# Changing a minibinder for a DUF1492 protein

The target is a DUF1492 domain-containing protein from Eubacteriales.

Target sequence: MTYEEKVCWLRRYRQALRAEDRLRDQIRAVRARMESTSQALRPVVGGGSGDGNAIERGVELLDRYQQTLRDQVEESERTRRDIEAAITELPDSLQQEVLQARYIDGLPVWKTANRLYISESWVKEIQRKAIENLKIVSASVPLDEVK

Starting binder sequence: GPPPLTPEQRRQTEEHLRHVQASLRDLLEGAAVSQRGEPPPDWAGPDSYFYKAYHLTPAQVRALARRIRRKIRALERRLA

The predicted pose of the binder on its target:
Amino acid sequence: MTYEEKVCWLRRYRQALRAEDRLRDQIRAVRARMESTSQALRPVVGGGSGDGNAIERGVELLDRYQQTLRDQVEESERTRRDIEAAITELPDSLQQEVLQARYIDGLPVWKTANRLYISESWVKEIQRKAIENLKIVSASVPLDEVK
Amino acid sequence: GPPPLTPEQRRQTEEHLRHVQASLRDLLEGAAVSQRGEPPPDWAGPDSYFYKAYHLTPAQVRALARRIRRKIRALERRLA
Repeated sequence: MTYEEKVCWLRRYRQALRAEDRLRDQIRAVRARMESTSQALRPVVGGGSGDGNAIERGVELLDRYQQTLRDQVEESERTRRDIEAAITELPDSLQQEVLQARYIDGLPVWKTANRLYISESWVKEIQRKAIENLKIVSASVPLDEVK
Repeated sequence: GPPPLTPEQRRQTEEHLRHVQASLRDLLEGAAVSQRGEPPPDWAGPDSYFYKAYHLTPAQVRALARRIRRKIRALERRLA
């Protein structure tokens, strides 16, 4: 894998966590709309049982988001484990600590430097070396490599 | 106990130690200059330990220095 491909691969965990947060915001918004719907300002003149249809649609939407969130949490956990496994194979404990801080804990370079008691420029250099040394075993190996 | 360091692990640990020692030196020097009331010099970048001292109280500088010295001793023990 190229250096840039490794960086993209390392970013998957924090990206998955952001996807979880977006889903949590959506669930919060749906619940807020359902609560607002119970107020006297619900002028629903829907077909048949307007109240039943609107409530049922709200419950169904919430259930879909909640299931999607559960799936996303499982993906986040798989991604974290894959990345941590690759980090554990690095030969240098400082390289491991930098990648853990940057891509698992999501710390900016300055907080990583503070944690490790080294300069930000040295953190960047260690990060570069760690990514160069990273060996990624992908379960999604392209089928043409099997040939 | 733990296995001895390989030559490469030793070199990496020595390099790490030098960087942590530089951080301590820069912190203490920045604190001394700051306590004299001098402005930070232009060469002290905002991400340096020298500049960090300008944003810390003397008590915070001492606490940070203690943590850095503890890290230095841990690295020295690995090299012993």

Every structure and outcome here is a computed prediction, and none has been checked by measurement.

## Glu15Lys

Glu15, in the binder's first helix, rests against the target's Trp122. If Glu15Lys goes ahead, the parent sequence, here the starting design, is predicted to remain the better binder. The mutant has no reliable placement on the target, so reversing the charge seems unwelcome, though no contacts show why.

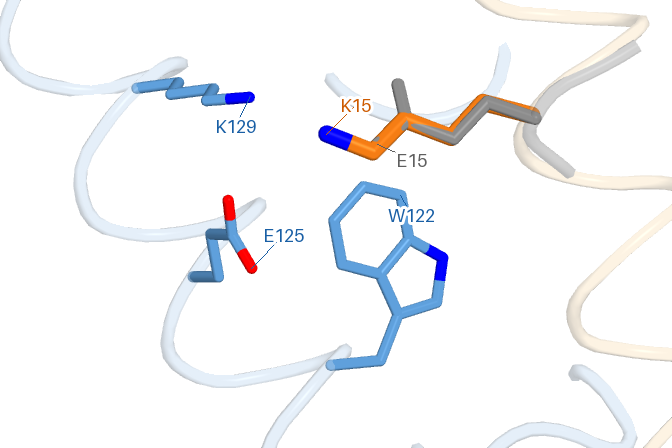
Glu15Lys, with the old side chain in gray, the new one in orange, and the target's Trp122, Glu125 and Lys129 in blue. Each close-up shows one of several predicted models, with close polar atoms joined by dashes; a bond that most other predictions lack is treated as absent in the text.

## His16Arg/Ser48Met

The binder's His16, in helix 1, lies against the target's Leu94, while Ser48, in helix 2, has no lasting contact. From what the model says, His16Arg/Ser48Met likely enhances binding, and it becomes the parent sequence.

Arg16 still touches Leu94 and adds a salt bridge to the target's Glu97. Arginine plausibly suits this spot because its hydrocarbon stem can cover a leucine while its positive tip reaches an acid. Met48 finds no steady partner, but its contribution cannot be separated out.

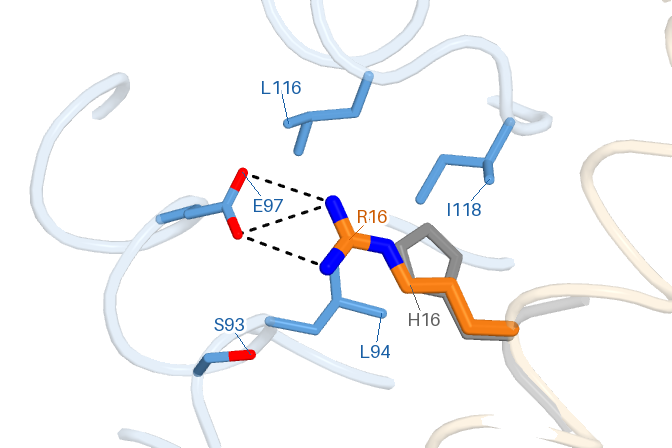
His16Arg beside the target's Leu94 and Glu97.

## Arg16His/Pro46Gly

Arg16 spans the target's Leu94 and Glu97, whereas Pro46 sits in a binder loop with no stable contact. Predicted binding after Arg16His/Pro46Gly: sharply reduced. His16 keeps Leu94 but loses the salt bridge, and Gly46 picks up nothing. The missing charge pair is the likely cause, although glycine may also loosen the loop.

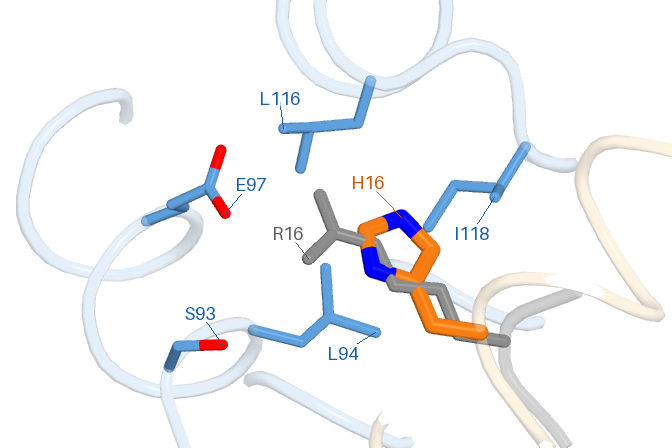
Arg16His near the target's Leu94 and Glu97.

## Gln12Phe

Gln12, in binder helix 1, touches Asp92 in a target loop. Now, when it comes to Gln12Phe, modelled binding gets better, and the change joins the parent sequence.

Phe12 keeps the Asp92 contact and extends to the target's Pro91. Aromatic rings often stack well on proline, which may explain the gain from this single change.

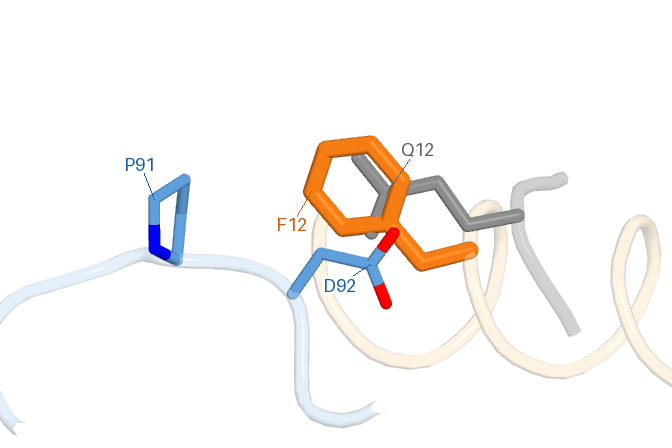
Gln12Phe with the target's Pro91 and Asp92.

## Glu15Asp/Val20Thr

Next is Glu15Asp/Val20Thr in binder helix 1, where Glu15 meets the target's Trp122 and Val20 grazes its Leu116, Tyr117 and Ile118. Predicted affinity: worsened.

Asp15 loses its hold on Trp122, and Thr20 brushes only Tyr117 and Ile118. The binder's Tyr49 gains a hydrogen bond to the backbone of the target's Ala113, apparently too little to compensate. Aspartate may be too short, though a polar threonine near hydrophobic residues could also hurt.

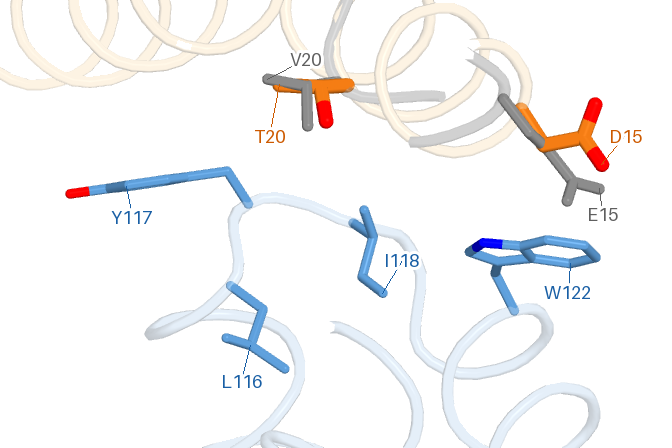
Glu15Asp/Val20Thr with the target's Leu116, Tyr117, Ile118 and Trp122.

## Arg16Met/Ser23Asn

Arg16 engages the target's Leu94 and Glu97, and Ser23, further along binder helix 1, hydrogen-bonds to the backbone of the target's Tyr117. If Arg16Met/Ser23Asn goes ahead, the parent sequence is expected to be the far better binder. The model cannot place this mutant with confidence. Methionine cannot form a salt bridge, and asparagine may fit poorly where serine does, so either could be responsible.

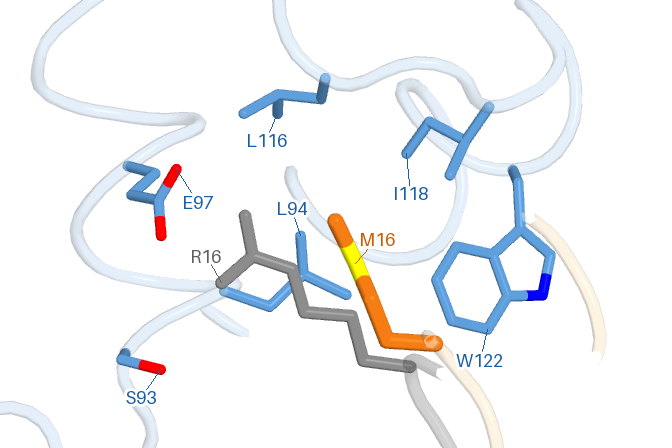
Arg16Met among the target's Leu94, Glu97 and Trp122.

## Phe12Leu/Tyr49Ala

Phe12 covers the target's Pro91 and Asp92, and Tyr49, in binder helix 2, leans on the target's Tyr117 and Ile118. According to the model, Phe12Leu/Tyr49Ala likely diminishes binding a great deal. No dependable complex emerges. Removing both rings probably strips packing surface from separate parts of the interface, with each one's share unknown.

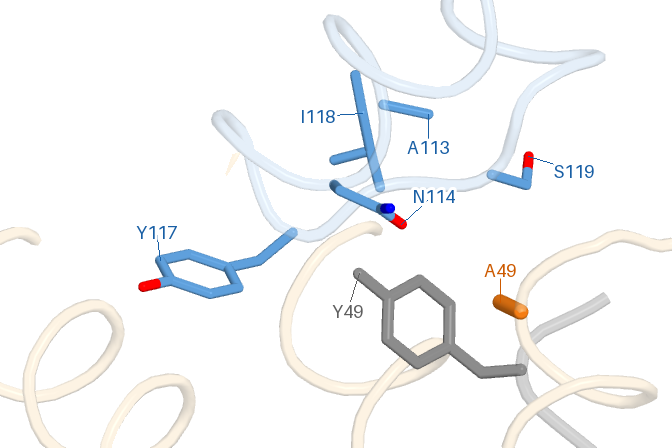
Tyr49Ala, overlaid on the parent's pose, near the target's Tyr117 and Ile118.

## Glu15Tyr

This change puts an aromatic ring in place of the binder glutamate that touches the target's Trp122. Computed binding after Glu15Tyr: greatly reduced. The mutant's position on the target is uncertain. A ring beside a tryptophan can look attractive, but the result suggests that glutamate's shape or charge matters more here.

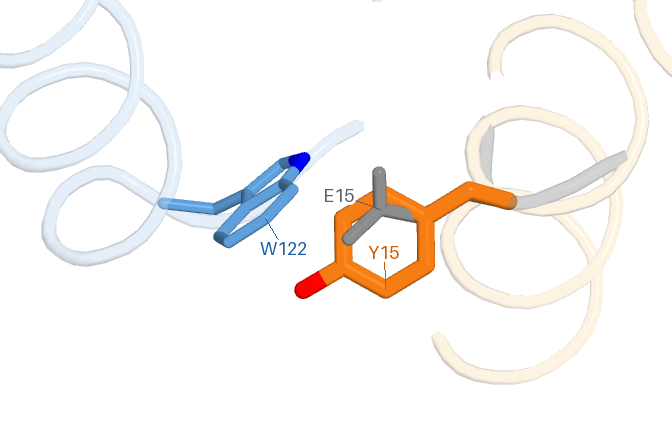
Glu15Tyr, overlaid on the parent's pose, beside the target's Trp122.

## Asp47Thr

From a binder loop, Asp47 touches the target's Glu120 and hydrogen-bonds to the backbone of its Ser121. When it comes to Asp47Thr, predicted binding stays about where it was, and the parent sequence is kept.

Thr47 has no consistent contact, while the binder's Tyr49 gains a hydrogen bond to the backbone of the target's Asn114. Perhaps Asp47 adds little overall because its contacts come at the price of bringing two acids together.

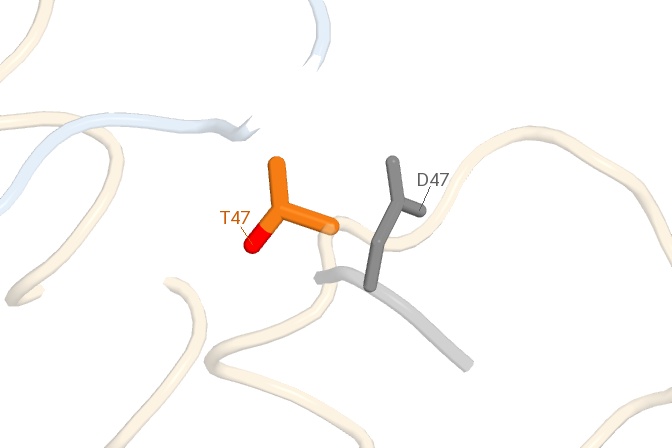
Asp47Thr, with the parent overlaid on the mutant's pose and no target residue near enough to draw.

## Phe12Gln/Arg16His

Phe12Gln/Arg16His restores the starting residues where the binder meets the target's Pro91 and Asp92, and its Leu94 and Glu97. Expected affinity: much worse.

Gln12 retains only Asp92 and His16 only Leu94, and the binder's Leu64 loses touch with the target's Tyr117. Met48 is still present, so it appears unable to sustain the earlier gains without the proline contact and the salt bridge.

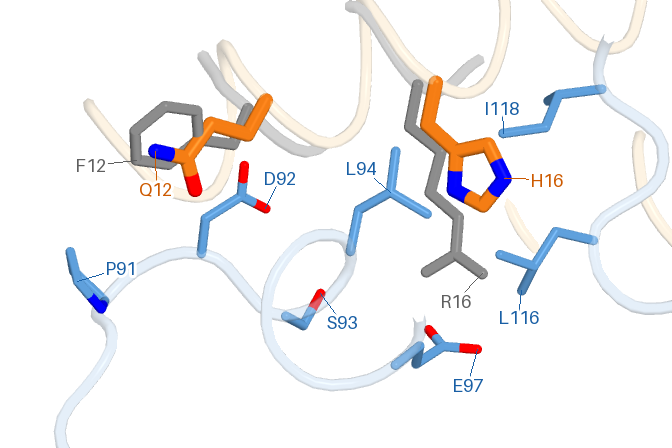
Phe12Gln/Arg16His with the target's Pro91, Asp92, Leu94 and Glu97.

## Phe12Trp/Asp47Asn

Phe12 sits on the target's Pro91 and Asp92, and Asp47 contacts its Glu120 and Ser121. If Phe12Trp/Asp47Asn goes ahead, the parent sequence is predicted to be roughly matched as a binder, so it stays.

Trp12 covers the same loop residues, and Asn47 keeps Glu120 without the hydrogen bond to Ser121. A larger ring seems acceptable at position 12, though it finds no additional partner.

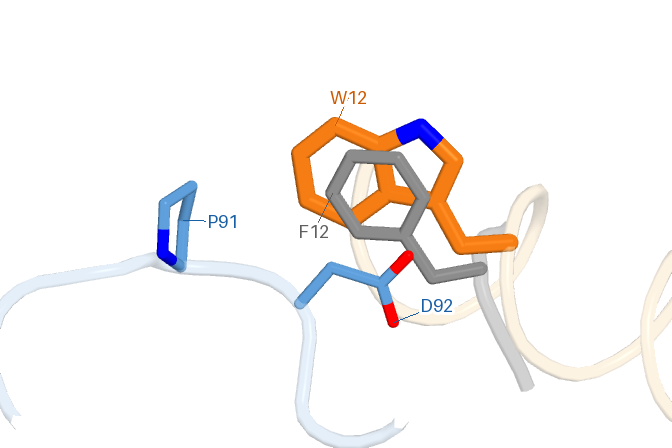
Phe12Trp against the target's Pro91 and Asp92.

## Phe12Leu/Glu15Thr

Here smaller residues replace Phe12, on the target's Pro91 and Asp92, and Glu15, on its Trp122. Modelled binding after Phe12Leu/Glu15Thr: strongly reduced.

Leu12 touches Asp92 but misses Pro91, while Thr15 still meets Trp122. Hydrophobicity alone may be insufficient at position 12, and mere contact may be insufficient at position 15, but this pair cannot distinguish the two.

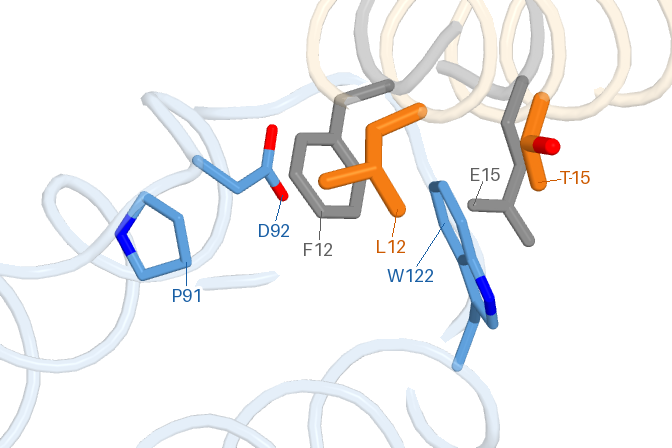
Phe12Leu/Glu15Thr with the target's Pro91, Asp92 and Trp122.

## Glu8Tyr/Glu15Asp

Glu8, early in binder helix 1, only skims the target's Pro91, while Glu15 lies against its Trp122. With Glu8Tyr/Glu15Asp, predicted binding gets much worse. There is no trustworthy bound arrangement to inspect. Shortening residue 15 is again a suspect, although the bulky Tyr8 may add a cost of its own.

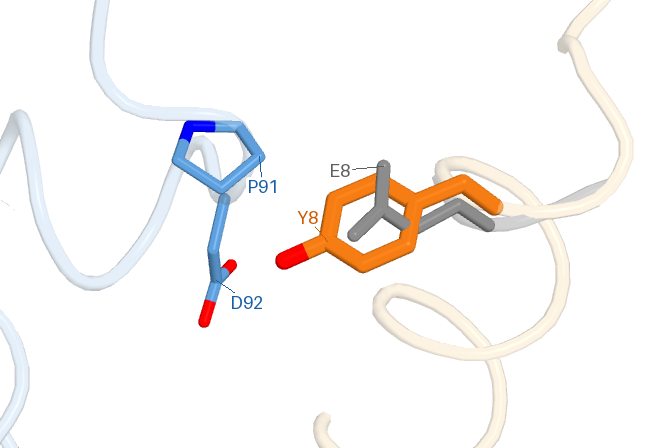
Glu8Tyr, overlaid on the parent's pose, near the target's Pro91 and Asp92.

## Ser23His

Next comes Ser23His, replacing the binder hydroxyl that hydrogen-bonds to the backbone of the target's Tyr117. Computed affinity: far worse. The model settles on no convincing complex. Reaching a backbone with such a short side chain implies a close approach, so a histidine ring probably lacks the room to make the same bond.

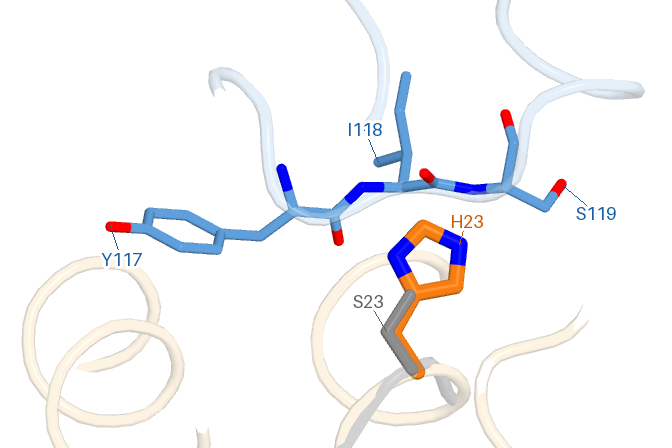
Ser23His, overlaid on the parent's pose, beside the target's Tyr117, Ile118 and Ser119.

## Phe12Arg/Ile68Val

Phe12 rests on the target's Pro91 and Asp92, and Ile68, in binder helix 3, presses against the target's Tyr117. Should Phe12Arg/Ile68Val go ahead, the parent sequence is predicted to bind far better than the mutant. How the mutant would dock is unclear. Arginine swaps a nonpolar ring for a flexible, charged chain, and valine offers Tyr117 less surface, so both could weaken packing.

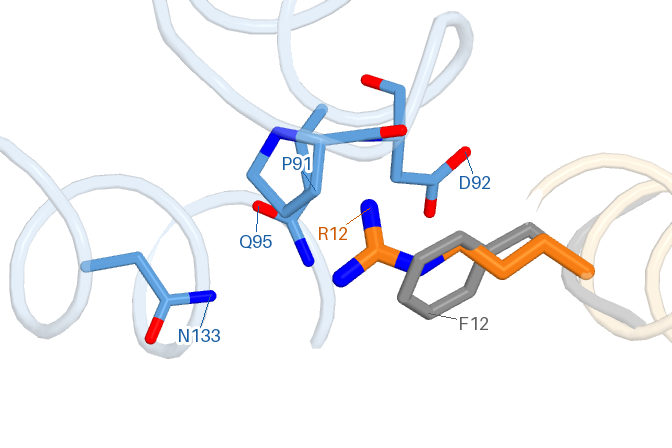
Phe12Arg, overlaid on the parent's pose, with the target's Pro91, Asp92, Gln95 and Asn133.

## Phe12Gln/Val20Ala

Phe12 contacts the target's Pro91 and Asp92, while Val20 lightly brushes its Leu116, Tyr117 and Ile118. From what the model says, Phe12Gln/Val20Ala likely diminishes binding severely. The mutant has no well-defined position on the target. Giving up the ring plausibly undoes its earlier benefit, and alanine may leave a gap at position 20.

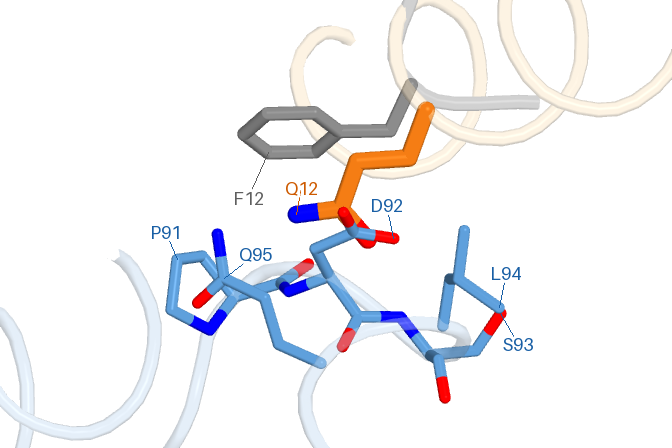
Phe12Gln, overlaid on the parent's pose, near the target's Pro91, Asp92 and Leu94.

## Tyr49Trp/Lys71Ala

Tyr49 lies on the target's Tyr117 and Ile118, and Lys71, in binder helix 3, also touches Tyr117. Predicted binding after Tyr49Trp/Lys71Ala: improved. This mutant becomes the parent sequence.

Trp49 keeps both partners, adds the target's Asn114 and hydrogen-bonds to the backbone of Ile118. Ala71 still touches Tyr117, and the binder's Met48 now reaches Asn114. In exchange, the binder's Asp47 stops packing against the target's Glu120, and binder residues Leu64 and Arg67 leave Tyr117.

Tryptophan's broad ring and hydrogen-bond donor seem well suited to a patch with both nonpolar side chains and exposed backbone. Trimming the lysine may also help the binder settle, so neither change gets sole credit.

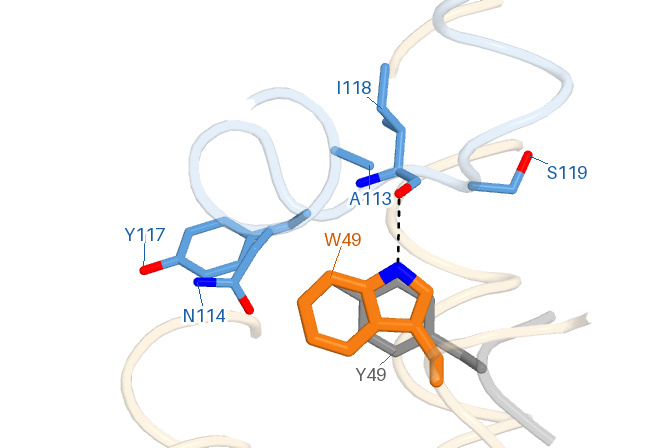
Tyr49Trp with the target's Asn114, Tyr117 and Ile118.

## Glu15Asp/Ser23Ile

Glu15 still meets the target's Trp122, and Ser23 still bonds to the backbone of its Tyr117. As for Glu15Asp/Ser23Ile, modelled binding gets far worse, and the parent sequence stands. No reliable complex is predicted. Isoleucine's branched side chain cannot supply serine's hydrogen bond, and aspartate may again fall short of Trp122.

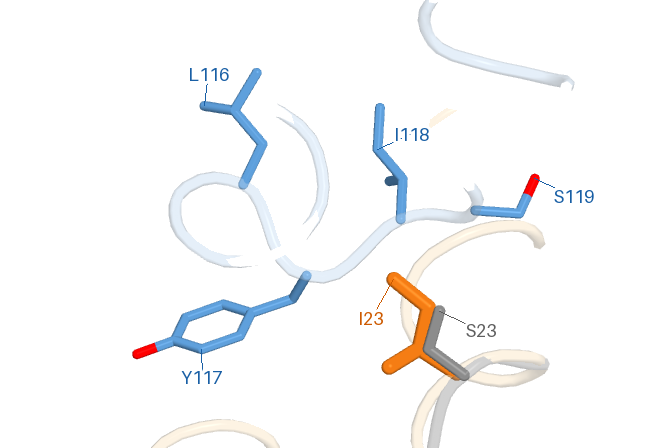
Ser23Ile, overlaid on the parent's pose, beside the target's Leu116, Tyr117, Ile118 and Ser119.

## What this target wants from a binder

The best design carries Gln12Phe/His16Arg/Ser48Met/Tyr49Trp/Lys71Ala. It is predicted to bind far better than the starting design, through a confidently modelled interface.

Final binder sequence: GPPPLTPEQRRFTEERLRHVQASLRDLLEGAAVSQRGEPPPDWAGPDMWFYKAYHLTPAQVRALARRIRRAIRALERRLA

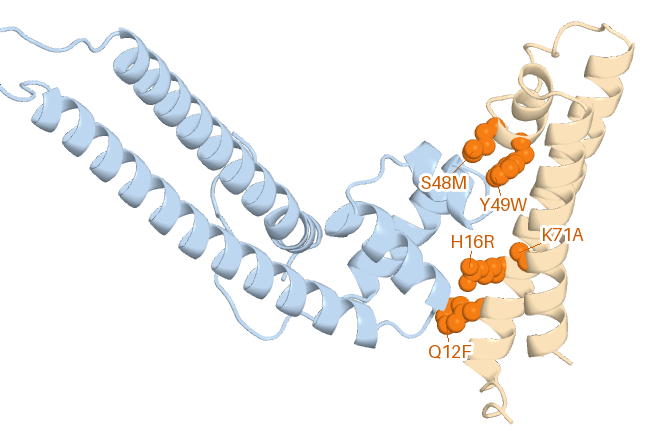
The whole final complex, with the target in pale blue, the binder in pale orange and side chains that differ from the start as orange spheres.

Along binder helix 1, the predictions favor an aromatic ring at position 12 to cover the target's Pro91 and Asp92, and arginine at 16 to span its Leu94 and Glu97. They favor keeping Glu15, which shares the target's Trp122 with the binder's untested His19, and the small Ser23 for bonding to the backbone of the target's Tyr117.

On the other binder helices, they favor Trp49 against the target's Asn114, Tyr117 and Ile118, tested only alongside Ala71. The binder's Ile68 and Ala71 give Tyr117 nonpolar packing, its Met48 lies on the target's Ala113 and Asn114, and its Lys52 hydrogen-bonds to Asn114. Binder position 47 appears tolerant of small polar residues.

The predictions argue against losing the ring at 12 or the salt bridge at 16, replacing the glutamate at 15, or enlarging the serine at 23. Shrinking binder residues 20, 49 or 68 also looks risky, although that evidence comes only from paired changes.